# Antibody variants against a YebG family protein

The binder, an antibody Fv, covers a two-part surface on a YebG family protein from Gammaproteobacteria. One part is a strand with its adjoining loop, and the other is a helical face that mixes hydrophobic and acidic side chains.

Target sequence: MAVEVQYRVVRNGIEKMTFTNKKEADAYDRLLDLAEHIETVLEQAPVSLNEQDREALALFLAQHQAELSGPKKTPARKAAKTAPEAAKAVA

Starting design: VH: QVQLVQSGAEVKKPGASVKVSCKASGYYFGIYNINWVRQAPGQGLEWMGDIHADIGKTQYDKKFQGRVTMTRDTSISTAYMELSRLRSDDTAVYYCARDNRLSRYAPSMDVWGQGTTVTVSS VL: DIQMTQSPSFLSASVGDRVTITCRASQGIQKFLAWYQQKPEKAPKRLIYAASSLQSGVPSRFSGSGSGTEFTLTISSLQPEDFATYYCQQGYTVQLTFGQGTKLEIK

All structures and effects of edits described here are computed predictions, not measurements. Residues are numbered sequentially along each chain, not by an antibody scheme. Each variant is built on, and compared with, the best design so far.

## 1. Heavy-chain G30N

Heavy-chain Gly30, in CDR-H1, hydrogen bonds through its backbone to target Gln63. Asparagine here is predicted to be neutral, and glycine stays. Asn30 only grazes Gln63, so the added side chain appears to offer little.

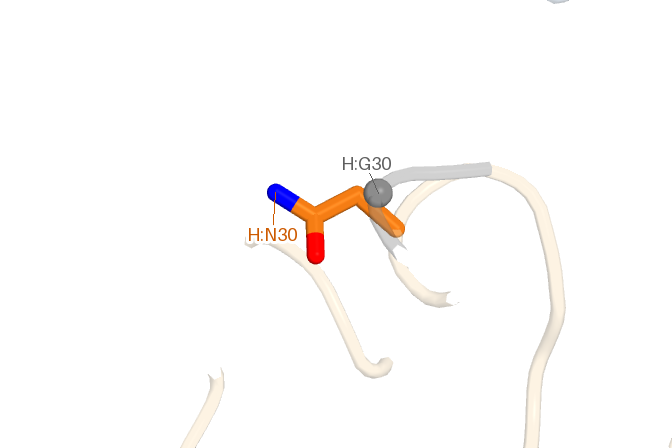
Heavy-chain G30N, with the old residue gray and the new one orange; target residues, blue in other close-ups, are too distant to be drawn. Only one of the repeated predictions is pictured each time, with dashes for its possible hydrogen bonds; only those that persist from model to model count as bonds in the text.

## 2. Heavy-chain G30A and I55L

Heavy-chain Gly30 bonds to target Gln63, while Ile55 in CDR-H2 rests against target Met17. The variant ranks about level with the starting design and is not kept. It cannot be placed reliably on the target, so its contacts are unknown.

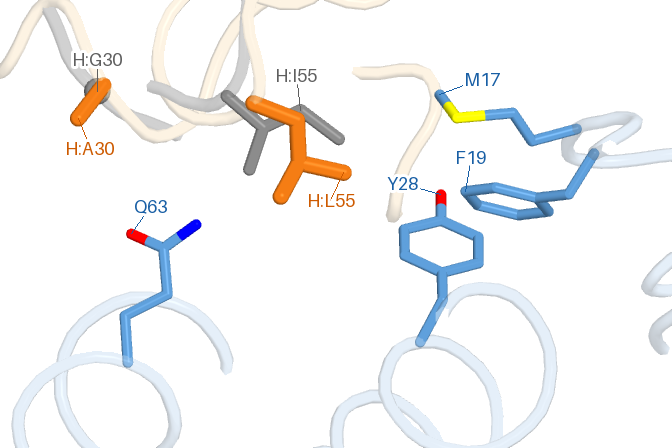
Heavy-chain I55L and G30A with target Met17, Phe19, Tyr28 and Gln63.

## 3. Heavy-chain R104P and light-chain Y92F

Heavy-chain Arg104, in CDR-H3, forms a salt bridge with target Glu39 and a backbone hydrogen bond to Glu55. Light-chain Tyr92, in CDR-L3, touches target Gly13 and pairs backbones with Glu15.

This variant is less likely to bind, by the model, and is dropped. Its placement is uncertain. Proline lacks both the charge and the backbone NH of arginine, a plausible cost, but the two edits are not separated.

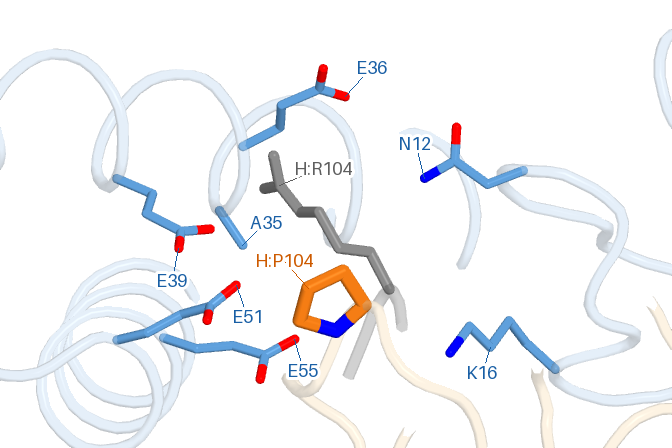
Heavy-chain R104P, laid onto the earlier design's pose, with target residues including Glu39, Glu51 and Glu55.

## 4. Heavy-chain Y28W and light-chain F32Y

Heavy-chain Tyr28, in CDR-H1, lies against target Phe60 and His64 and hydrogen bonds to the latter. Light-chain Phe32, in CDR-L1, contacts target Ile14.

The ranking hardly moves, and neither edit is retained. Both new rings preserve the packing. Trp28 loses the hydrogen bond while Tyr32 gains one to the backbone of target Asn12, changes that may offset each other.

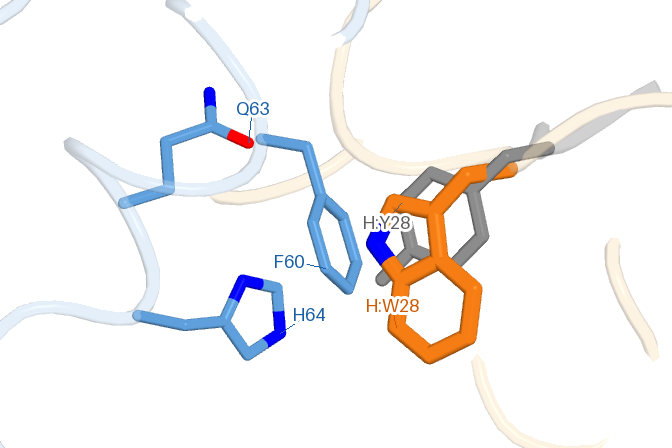
Heavy-chain Y28W with target Phe60, Gln63 and His64.

## 5. Heavy-chain R101D and R104D

In CDR-H3, Arg101 leans on target Lys16 and makes a backbone hydrogen bond to it, while heavy-chain Arg104 engages target Glu39 and Glu55. Reversing both charges is predicted to be deleterious, so the arginines remain. No dependable pose emerges, but repulsion between the aspartates and the target's glutamates is a likely cause.

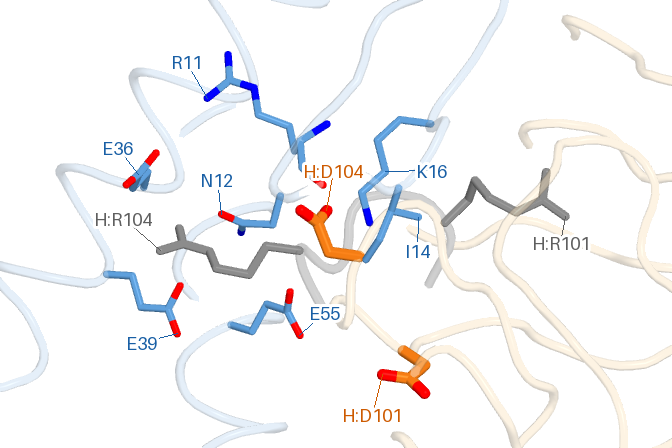
Heavy-chain R101D and R104D, laid onto the earlier design's pose, near target Lys16, Glu36, Glu39 and Glu55.

## 6. Heavy-chain Y105W

Tyr105 of CDR-H3 sits against target Glu51. With tryptophan, the design is about as likely to bind, by the model, and tyrosine stays. Trp105 keeps the contact and adds a hydrogen bond to Glu51, but light-chain Tyr92 leaves target Gly13, perhaps cancelling any gain.

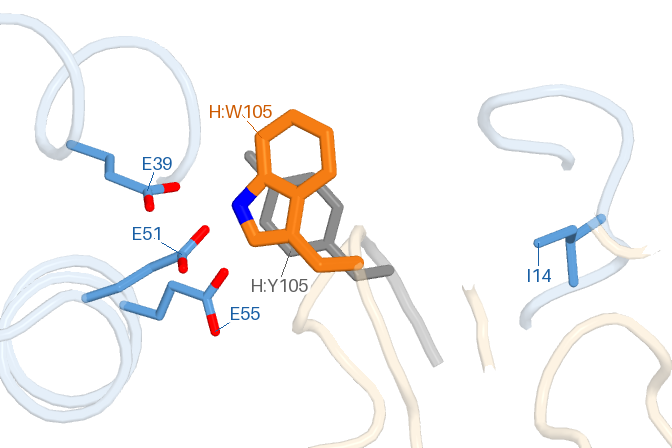
Heavy-chain Y105W with target Ile14, Glu39, Glu51 and Glu55.

## 7. Heavy-chain K57N

Lys57 of CDR-H2 lies across target Met17 and Phe19. The asparagine variant ranks higher and becomes the best design so far.

Asn57 keeps both contacts and hydrogen bonds to the backbone of target Thr18, suggesting that a short amide suits the exposed strand. Nearby, heavy-chain Ile55 moves from target Met17 to target Tyr28. Heavy-chain Arg104 gains a salt bridge with target Glu55, while light-chain Tyr92 loses its packing against target Gly13.

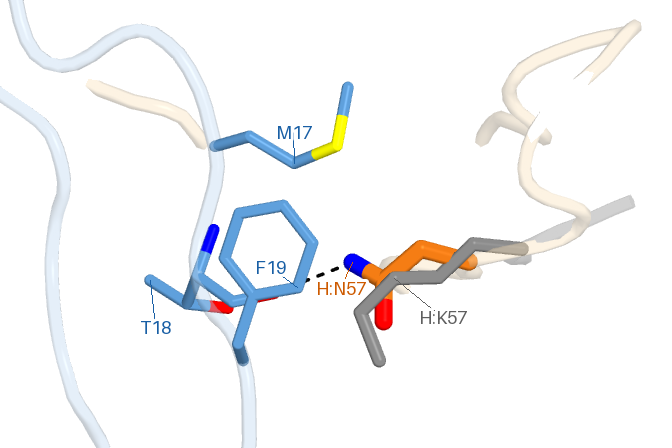
Heavy-chain K57N with target Met17, Thr18 and Phe19.

## 8. Heavy-chain N57Y and S103K

Heavy-chain Asn57 contacts the target strand from Met17 to Phe19. Ser103, in CDR-H3, hydrogen bonds to target Glu55 and, through its backbone, to Lys16. Together the edits rank lower and are discarded.

Tyr57 bonds to target Glu24 instead of the Thr18 backbone, and Lys103 forms a salt bridge with target Glu55. However, heavy-chain Arg101 loses a bond to the target's Lys16 backbone, and heavy-chain Tyr105 releases target Glu51. The larger side chains may disturb more than they add.

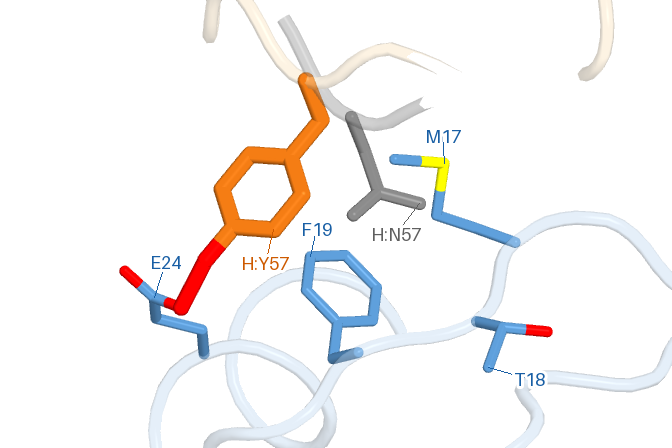
Heavy-chain N57Y with target Met17, Thr18, Phe19 and Glu24.

## 9. Heavy-chain H52Y and R104T

His52 of CDR-H2 touches target Met17. Heavy-chain Arg104 now forms salt bridges with target Glu39, Glu51 and Glu55, but also lies near the like-charged Arg54. The pair of edits is predicted to be beneficial and is carried forward.

Tyr52 spans target Met17 and Tyr28 and hydrogen bonds to Gln63, while heavy-chain Ile55 loses contact with that target tyrosine. Thr104 merely brushes target Ile14 and Glu55. The longer reach of Tyr52, relief of repulsion, or both may outweigh the lost salt bridges.

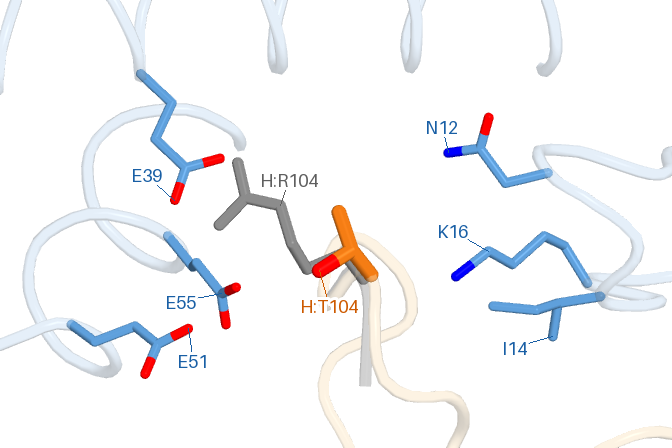
Heavy-chain R104T with target residues including Ile14, Glu39, Glu51 and Glu55.

## 10. Heavy-chain S103G and light-chain T93S

The backbone of heavy-chain Ser103 bonds to target Lys16, and Thr93 of CDR-L3 rests on target Glu15. Trimming both side chains makes the design less likely to bind, by the model, so neither edit is kept. Gly103 preserves the backbone bond, but Ser93 scarcely reaches Glu15. Lost packing or a more flexible CDR-H3 could be responsible.

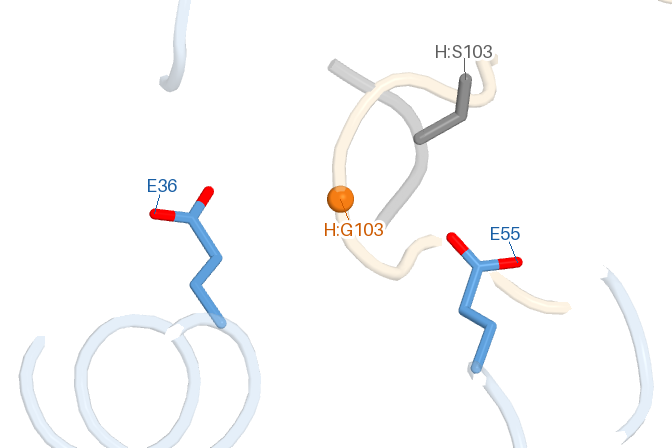
Heavy-chain S103G with target Glu36 and Glu55.

## 11. Heavy-chain G30H and D110L, light-chain V94Q

Heavy-chain Gly30 bonds to target Gln63, and Asp110 of CDR-H3 lightly touches target Gln52. Val94 of CDR-L3 covers target Glu15, Met17 and Thr18, with a backbone bond to Glu15. The variant ranks lower and is set aside.

His30 finds no stable partner, Leu110 settles against Gln52, and Gln94 trades some packing for hydrogen bonds to Thr18. Although contacts form elsewhere with target Glu24 and Glu51, the heavy chain loses bonds to target His64 and Gln63 and packing against Ala56. This looser hold on the helix may explain the result, without identifying the edit responsible.

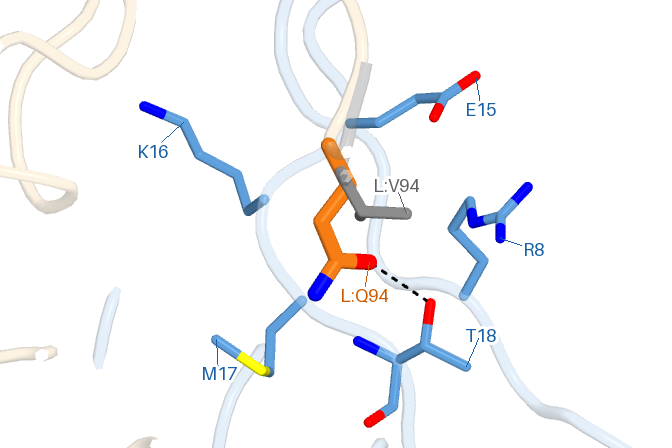
Light-chain V94Q with target Arg8, Glu15, Lys16, Met17 and Thr18.

## 12. Light-chain F32M

The ring of light-chain Phe32 lies against target Ile14. Methionine is predicted to be beneficial and joins the best design so far.

Met32 holds the same contact, and the gains occur around it. Light-chain Gln30 bonds to the backbone of target Asn12, while light-chain Tyr92 bonds to that of target Gly13 and reaches Ile14. A slimmer side chain probably lets these neighbours approach the target loop.

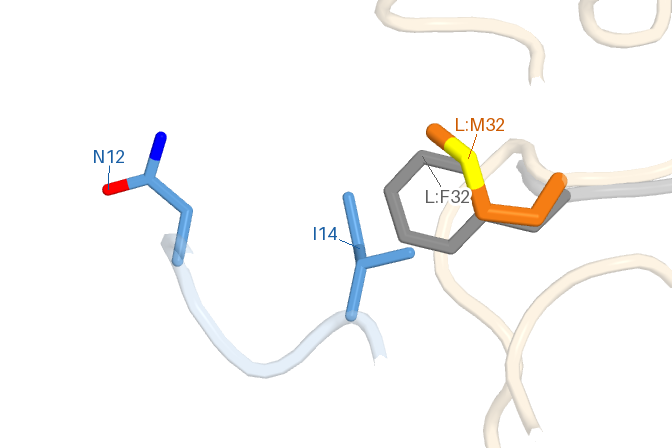
Light-chain F32M with target Asn12 and Ile14.

## 13. Light-chain M32V and Y92F

Light-chain Met32 and Tyr92 both contact target Ile14. Tyr92 also touches target Gly13 and bonds to the backbones of Gly13 and Glu15. By the model, the variant is more likely to bind, and both edits are kept.

Val32 and Phe92 preserve the packing and the backbone pairing with Glu15, but the bond to Gly13 disappears. Heavy-chain Asn57 regains target Met17, and heavy-chain Tyr105 loses its packing with target Glu51. These contacts do not clearly explain the gain.

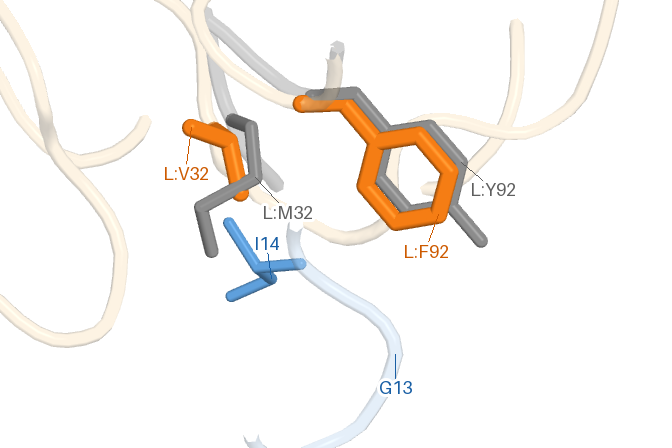
Light-chain Y92F and M32V with target Gly13 and Ile14.

## 14. Heavy-chain N33F, T104R and A106D

Asn33 of CDR-H1 only skims target Met17. In CDR-H3, Thr104 makes marginal contact with target Ile14, Lys16 and Glu55, and heavy-chain Ala106 has no consistent partner. The combination ranks higher and is carried forward.

Phe33 presses against Met17, Arg104 restores salt bridges with target Glu39 and Glu55, and Asp106 meets target Gln52. The pose shifts: heavy-chain Tyr52 and Asp54 gain hydrogen bonds to target Tyr28, and Asp54 another to target Gln63. Heavy-chain Tyr28, Ile31 and Asn57 lose packing with target His64, Phe60 and Met17, respectively. Hydrophobic cover and charge pairing may both contribute, but no edit is tested alone.

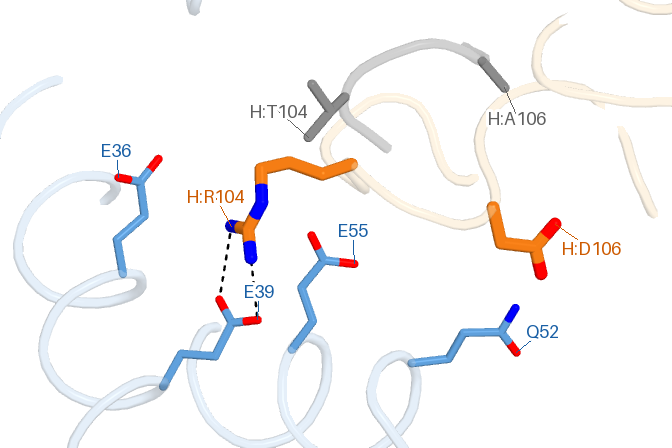
Heavy-chain T104R and A106D, with the old binder laid onto the new pose, beside target Glu36, Glu39, Gln52 and Glu55.

## 15. Heavy-chain I31L and light-chain F92Y

Ile31 of CDR-H1 contacts target Ala56 and Leu59. Light-chain Phe92 covers target Gly13 and Ile14 and pairs backbones with Glu15. The edits are predicted to be neutral together and are not adopted.

Leu31 exchanges target Ala56 for Phe60, Tyr92 recovers the bond to Gly13, and heavy-chain Tyr28 again lies against target His64. Both sites seem to tolerate closely related side chains.

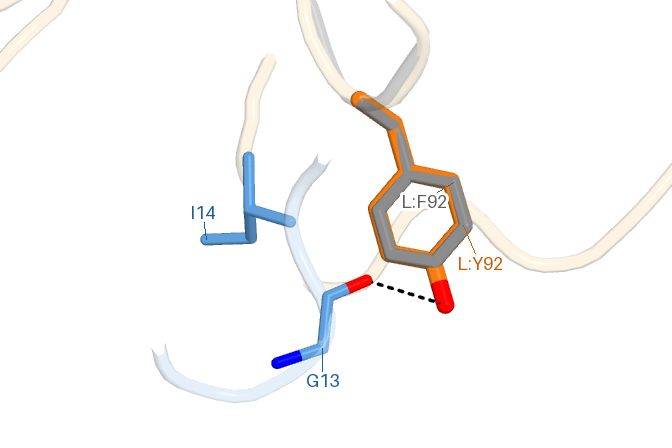
Light-chain F92Y with target Gly13 and Ile14.

## The final design and what the target favors

Variant 14 is the best overall. It ranks far higher than the start, and its interface is predicted with confidence. It carries heavy-chain N33F, H52Y, K57N and A106D, and light-chain F32V and Y92F.

Final design: VH: QVQLVQSGAEVKKPGASVKVSCKASGYYFGIYFINWVRQAPGQGLEWMGDIYADIGNTQYDKKFQGRVTMTRDTSISTAYMELSRLRSDDTAVYYCARDNRLSRYDPSMDVWGQGTTVTVSS VL: DIQMTQSPSFLSASVGDRVTITCRASQGIQKVLAWYQQKPEKAPKRLIYAASSLQSGVPSRFSGSGSGTEFTLTISSLQPEDFATYYCQQGFTVQLTFGQGTKLEIK

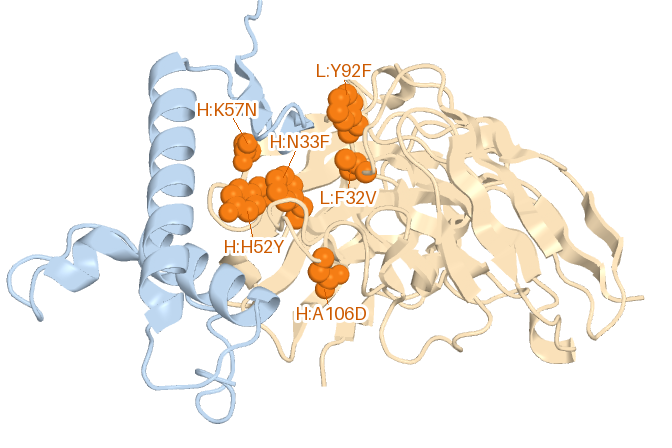
The final complex, with the target pale blue, the binder pale orange and side chains that differ from the start as orange spheres.

Along the target's strand and loop, the predictions favor backbone hydrogen bonds surrounded by hydrophobic packing. The clearest evidence comes from single edits: a short amide at heavy-chain 57 for the backbone of target Thr18, and a nonaromatic hydrophobic residue at light-chain 32 for target Ile14. Heavy-chain Arg101 holds target Lys16. Light-chain Thr93, Val94 and either phenylalanine or tyrosine at 92 line target Glu15.

Between strand and helices, the favored design has aromatic rings at heavy-chain 33 and 52 over target Met17, although each arrives with other edits. Heavy-chain Leu102 links that methionine to target Leu32 and Leu59, and heavy-chain Tyr28, Gly30, Ile31 and Asp54 follow the target helix from Ala56 to His64. Target Glu39 and Glu55 are met by heavy-chain Ser103, Arg104 and Tyr105. Arginine suits this acidic patch, though threonine is tolerated at 104 alongside H52Y.

The predictions disfavor variants that put aspartate at both heavy-chain 101 and 104, proline at 104, or glycine or lysine at 103, all tested only in combinations. They also give little reason to add bulk for a new hydrogen bond when established contacts are lost in exchange.